# Side-chain changes in a minibinder against a Kurthia zopfii transposase

The target was a Kurthia zopfii protein annotated as "transposase and inactivated derivatives", possibly a single domain of it.

Target sequence: MHCIFNLPENLNVEFFEGDLFVTPPKLQNCFCEGRLHMHEKRVQAIKHSYTFESGVVMIHLMIRTYRCSCCKHQFTCDGQLGVQKGTTQNFRQIAVDYAEATSLQKAALKFSTPKSTIWHWQKQLSFQ

Starting binder sequence: QSEKIIRKFKRIYAKLLIKADDDPDKALEVVQEFINTAGPEERKLLEKMYPIVKKKVEKIKAQQ

Folding the sequences together gives this model.
Amino acid sequence: MHCIFNLPENLNVEFFEGDLFVTPPKLQNCFCEGRLHMHEKRVQAIKHSYTFESGVVMIHLMIRTYRCSCCKHQFTCDGQLGVQKGTTQNFRQIAVDYAEATSLQKAALKFSTPKSTIWHWQKQLSFQ
Amino acid sequence: QSEKIIRKFKRIYAKLLIKADDDPDKALEVVQEFINTAGPEERKLLEKMYPIVKKKVEKIKAQQ
Repeated sequence: MHCIFNLPENLNVEFFEGDLFVTPPKLQNCFCEGRLHMHEKRVQAIKHSYTFESGVVMIHLMIRTYRCSCCKHQFTCDGQLGVQKGTTQNFRQIAVDYAEATSLQKAALKFSTPKSTIWHWQKQLSFQ
Repeated sequence: QSEKIIRKFKRIYAKLLIKADDDPDKALEVVQEFINTAGPEERKLLEKMYPIVKKKVEKIKAQQ
């Protein structure tokens, strides 16, 4: 399942009613070794992949925001999926690859995403 | 329509996962309370959901 959907092995992945529900492991300690406390927790629907049969594949990702009691830093854990404005890095890469193989217009139609957004992703990814 | 019902089902499941993340037994209690207070059509859906949530709770407990 992880391999088929290009998901890291350390994530808990479960099918439910045709969608993937993804839970990263809980963190216990900060880099400073201080105890982490849960500041916020939500499940967010995020575009992750594309299949011929289903079109856009959504994941329901548990996103946790932690705060360290020692160093007072706050950070959000998204399972290292590179979540940006309702999309994962994997989704953005698939859309860009398709646009480069066909066109921005065709990719915009296929992924239900504005051409300007895919163009932005294309530029963003080319500087990696 | 069945798509509308399925979307509602997914939202409820997401909320239950949030509760199960802290207290797995609490998630089952929430589903049971929802079943007890739901109308007839929603109850049938929630009763189908209960064994799915129960399996998830048991899996989470086994990982602790």

All structures and binding outcomes here were predicted by computation, and none was measured experimentally.

## Positions along helices 1 and 3

Trial 1 made I52→V in binder helix 3. The template, initially the starting binder, had no reliable placement on the target, so the partners of I52 were unknown. The modelled complex was about as stable as before. Removing a methyl group left the placement uncertain, and the change was not kept.

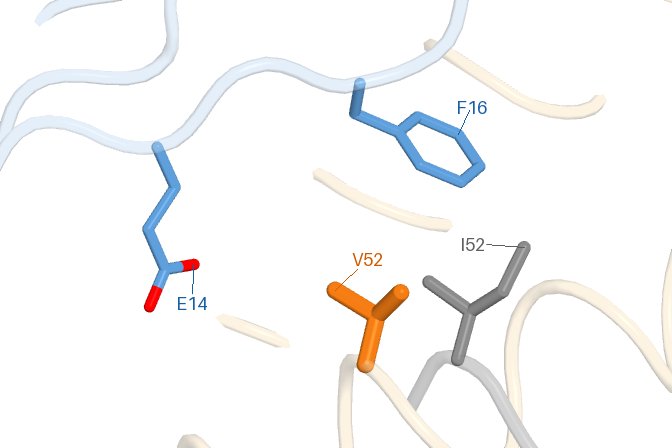
I52→V near target E14 and F16, with the old side chain gray, the new one orange and target residues blue. Here and below, any dashes link polar atoms that lie close in one sampled model; only those that persist from model to model count as bonds in the text.

Trial 2 reversed a charge in helix 1 with K10→E. Predicted binding weakened. Neither version had dependable contacts, but the result may reflect a preference for positive charge here.

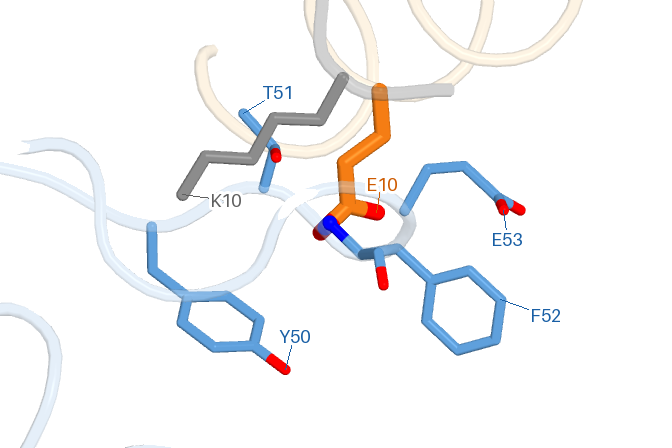
K10→E near target Y50, T51, F52 and E53, with the old binder superposed on the new pose.

Trial 3 replaced a hydrophobic helix 1 residue with a small polar one, I6→N. Predicted recognition of the target roughly equalled the template's. The binding mode stayed unresolved, and I6 remained.

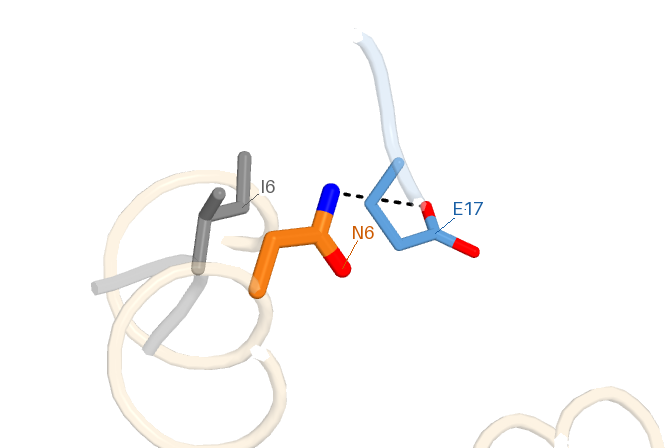
I6→N near target E17.

Trial 4 exchanged a branched side chain for a flexible one with I18→M, further along helix 1. Computed stability of the complex was essentially unchanged. Both residues are hydrophobic, which may explain the tolerance, but the change was not adopted.

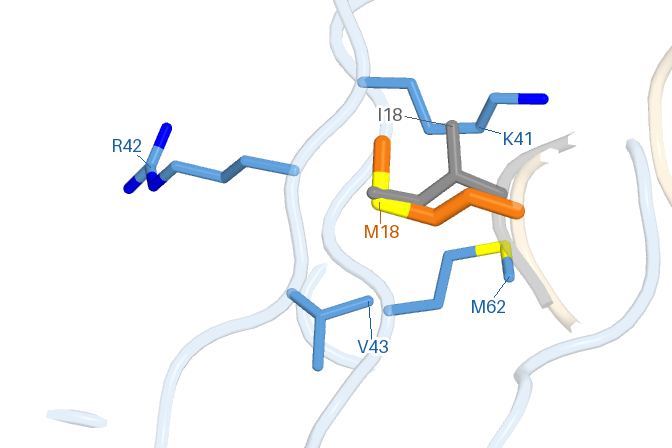
I18→M near target K41, R42, V43 and M62.

Trial 5 combined F9→Q/I18→E in helix 1 with K56→Q in helix 3, at positions with no established partners. Binding was predicted to weaken. Losing hydrophobic surface may have hurt, although the variant had no trustworthy pose and no single change could be blamed.

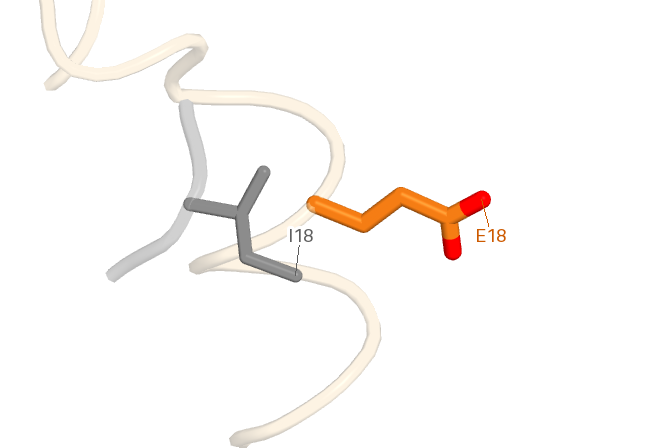
I18→E, with the old binder superposed on the new pose and no target residue near enough to draw.

## The C-terminal end of helix 1 and other sites

Trial 6 made D22→Q/I52→Y/Q63→L, removing a charge from the end of helix 1 and altering helix 3. Modelled recognition was poorer than in the template. No reliable contacts were available to explain the result or separate the changes.

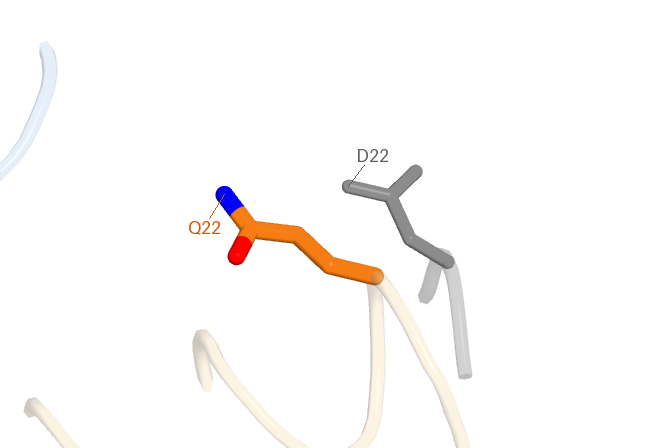
D22→Q, with the old binder superposed on the new pose and no target residue within drawing range.

Trial 7 changed the same aspartate alone, D22→I. This destabilized the predicted complex. The pose remained uncertain, but this trial and the previous one were both consistent with a useful negative charge at binder position 22.

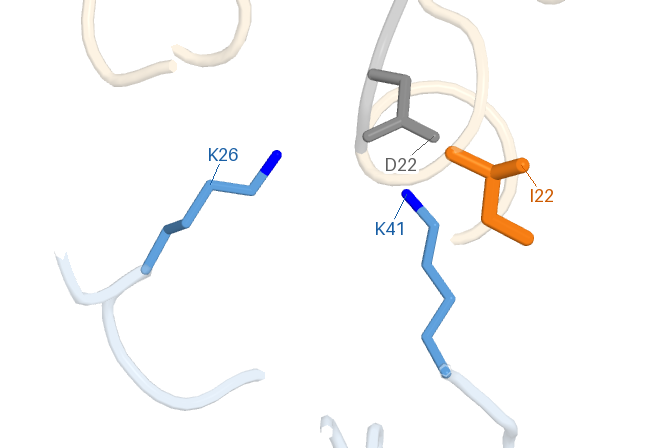
D22→I near target K26 and K41.

Trial 8 made K10→M, keeping a long side chain without its charge. Computed binding weakened. Contacts were again unresolved, but since glutamate had also fared worse, the lysine's positive charge probably mattered.

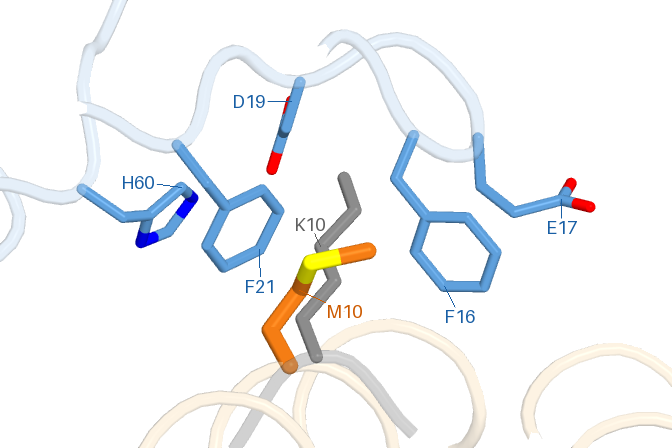
K10→M near target F16, E17, D19, F21 and H60.

Trial 9 introduced I18→T, which kept the branching but added a hydroxyl group. Predicted recognition fell below the template's. No firm pose emerged, but the tolerance of methionine and the declines with threonine and the glutamate-containing variant suggested a need for nonpolar bulk.

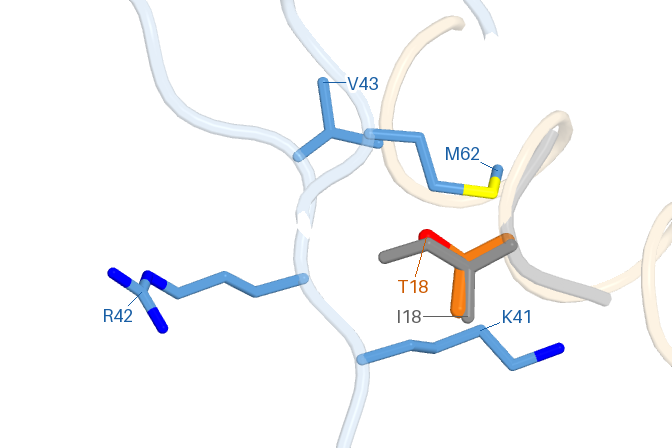
I18→T near target K41, R42, V43 and M62.

Trial 10 combined L17→I/D21→A in helix 1 with K56→Y in helix 3, none of which had defined contacts. The modelled complex was destabilized. Altered branching, lost charges or the new ring could each have contributed, and the uncertain structure did not distinguish among them.

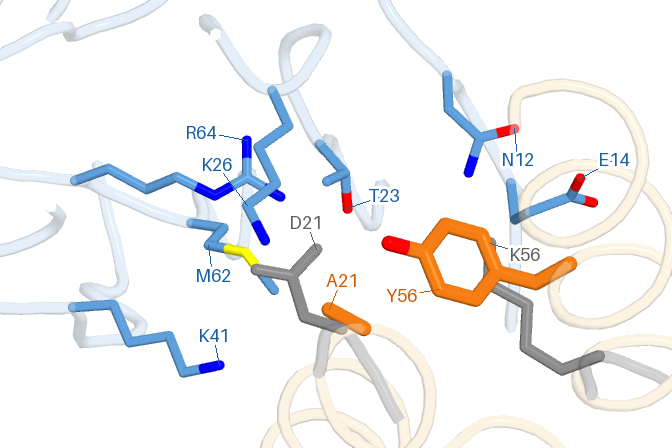
D21→A/K56→Y near target N12, E14, T23, K26, K41, M62 and R64.

Trial 11 shortened an amide side chain near the end of helix 3, Q63→N. Predicted binding stayed about as it was. This conservative change left the pose unsettled, and the starting binder remained the template.

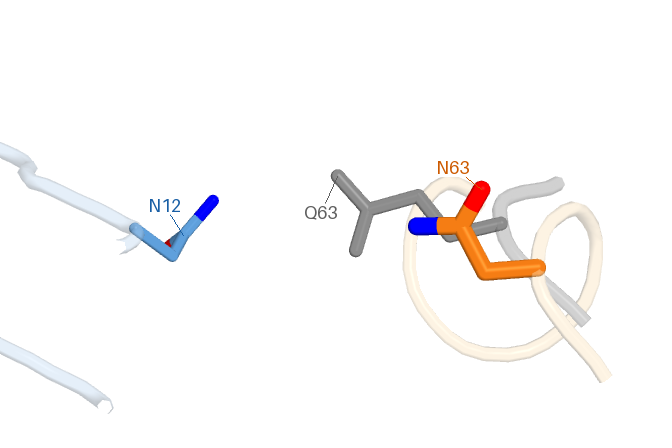
Q63→N near target N12.

## The middle of helix 1

Trial 12 made F9→V, replacing an aromatic residue of unknown contacts with a small aliphatic one. Predicted recognition improved over the template. The binder now had a credible pose, with V9 resting against F16 on a target strand. The phenylalanine may have been too bulky to let the helix settle there, whereas valine supplied a compact nonpolar surface. Glutamine had been tried only alongside other changes, so the need for hydrophobicity was less certain. F9→V was carried forward.

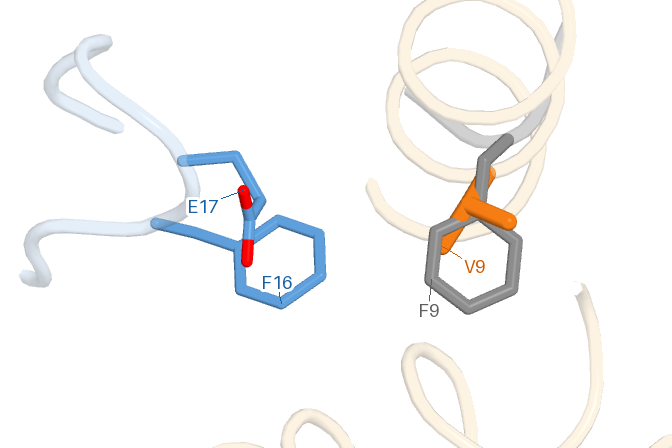
F9→V near target F16 and E17.

Trial 13 made Y13→K/D22→K/K56→R. In the template, binder Y13 lay against target F16 and F21, binder D22 formed a salt bridge with target K41, and binder K56 hydrogen-bonded to target N12. The predicted complex was strongly destabilized. The binder could no longer be placed reliably. Plausibly, lysine 13 was a poor partner for the aromatic patch and lysine 22 repelled target K41, in line with the earlier declines when D22 was replaced. The individual effects were not isolated, and none of the changes was kept.

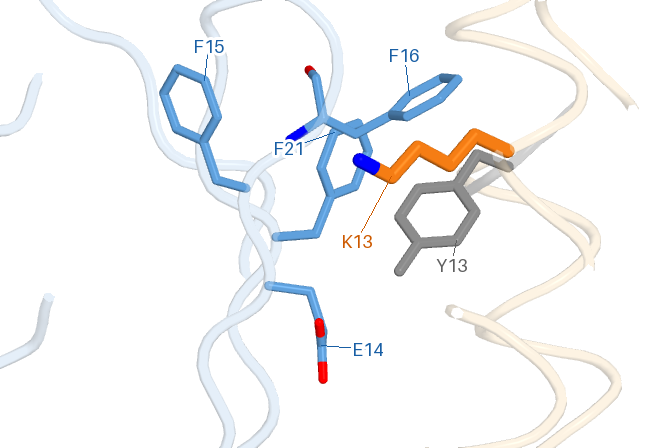
Y13→K near target E14, F15, F16 and F21, with the variant superposed on the earlier design's pose.

Trial 14 made L17→M, where the binder's leucine touched target F21. Predicted binding strengthened greatly. M17 retained that contact and also reached target V22, V43 and M62. Elsewhere, binder K56 gained packing against target E14, while binder D21 lost its packing against target K41. The longer, unbranched methionine probably fitted this hydrophobic strand surface better than leucine. Branched isoleucine had appeared in a poorer variant, which was compatible with this reading but did not test it alone. L17→M joined the template.

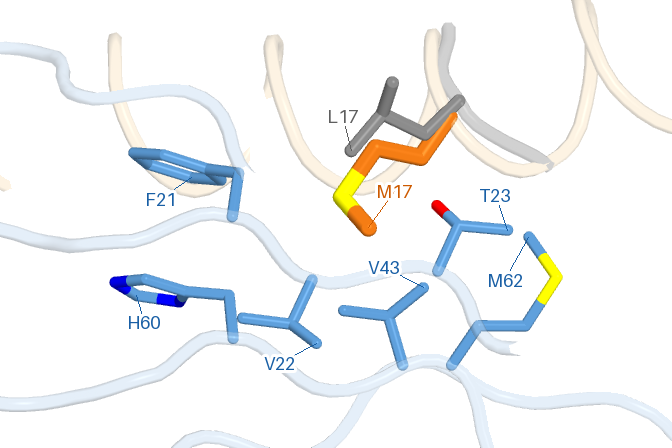
L17→M near target F21, V22, T23, V43, H60 and M62.

## Helix 3 and the target's N-terminal region

Trial 15 made K48→R/I52→M/K56→L. Binder K48 formed a salt bridge with E17 in a target loop, and binder I52 lay against target E14 and F16. Binder K56 hydrogen-bonded to target N12 and T23, and made both packing contact and a salt bridge with target E14. Modelled recognition improved over the template.

R48 kept the salt bridge and added contact with target F16, while M52 had the same partners as the isoleucine. L56 gave up the lysine's polar bonds and its contact with target E14, settling against target N12 and T23. Helix 1 contacts shifted too: binder I6, I18 and D21 gained packing against target E17, M62 and K41, respectively. Binder Y13 lost its hydrogen bond to target E14 and its contact with target F16, and binder M17 no longer touched target V22. Better packing may have outweighed the lost polar bonds, but no change could be credited alone. All three were carried forward.

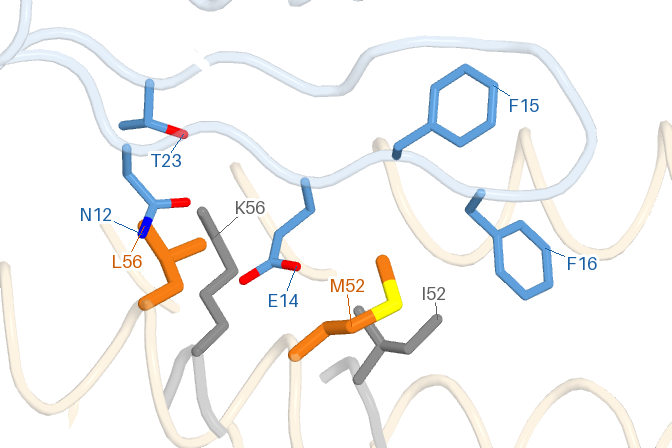
I52→M/K56→L near target N12, E14, F15, F16 and T23.

Trial 16 made K59→R. The binder's lysine hydrogen-bonded to the backbone of target L11 and leaned on target N12. Computed stability of the complex was about the same. R59 kept the N12 contact but lacked the hydrogen bond, suggesting that this bond contributed little or was compensated. The template retained K59.

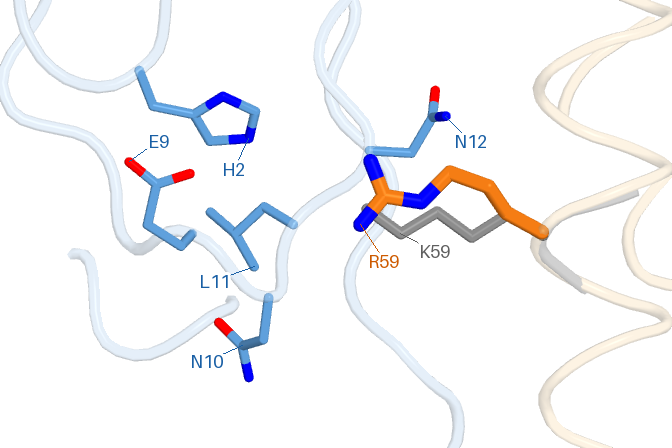
K59→R near target H2, E9, N10, L11 and N12.

## The interface as a whole

The best design came from trial 15 and carried F9→V/L17→M/K48→R/I52→M/K56→L. Its interface was confidently modelled, and its predicted binding was far better than that of the starting binder.

Final binder sequence: QSEKIIRKVKRIYAKLMIKADDDPDKALEVVQEFINTAGPEERKLLERMYPMVKKLVEKIKAQQ

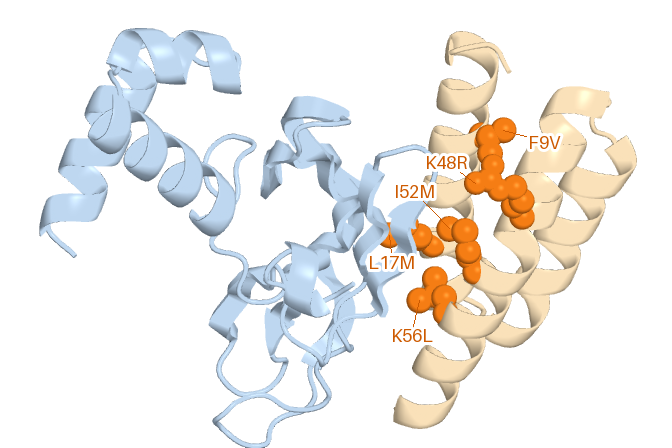
The whole final complex, with the target pale blue, the binder pale orange and side chains that differ from the start as orange spheres.

The predictions favored a binder that covered the target's hydrophobic strand surface with helices 1 and 3. The clearest gains came from a compact valine at binder position 9, against target F16, and a flexible methionine at 17, against target F21, V43 and M62. An aromatic Y13 over target F21 and a sizeable nonpolar residue at 18, beside target V43 and M62, completed this patch. From helix 3, binder L45, R48, M49 and M52 surrounded target F16, and L56 met target N12 and T23. Of these, R48, M52 and L56 were supported only as a set.

Complementary charges bordered the patch. Binder K10, R48 and K55 paired with target D19, E17 and E14, respectively. Binder D21 paired with target K26, K41 and R64, and binder D22 also with target K41. The predictions argued against a bulky ring at binder position 9, polar residues at 18, and removal of the positive charge at 10 or the negative charge at 22. Replacing Y13 or D21 also appeared unfavorable, though each was tested only in combination.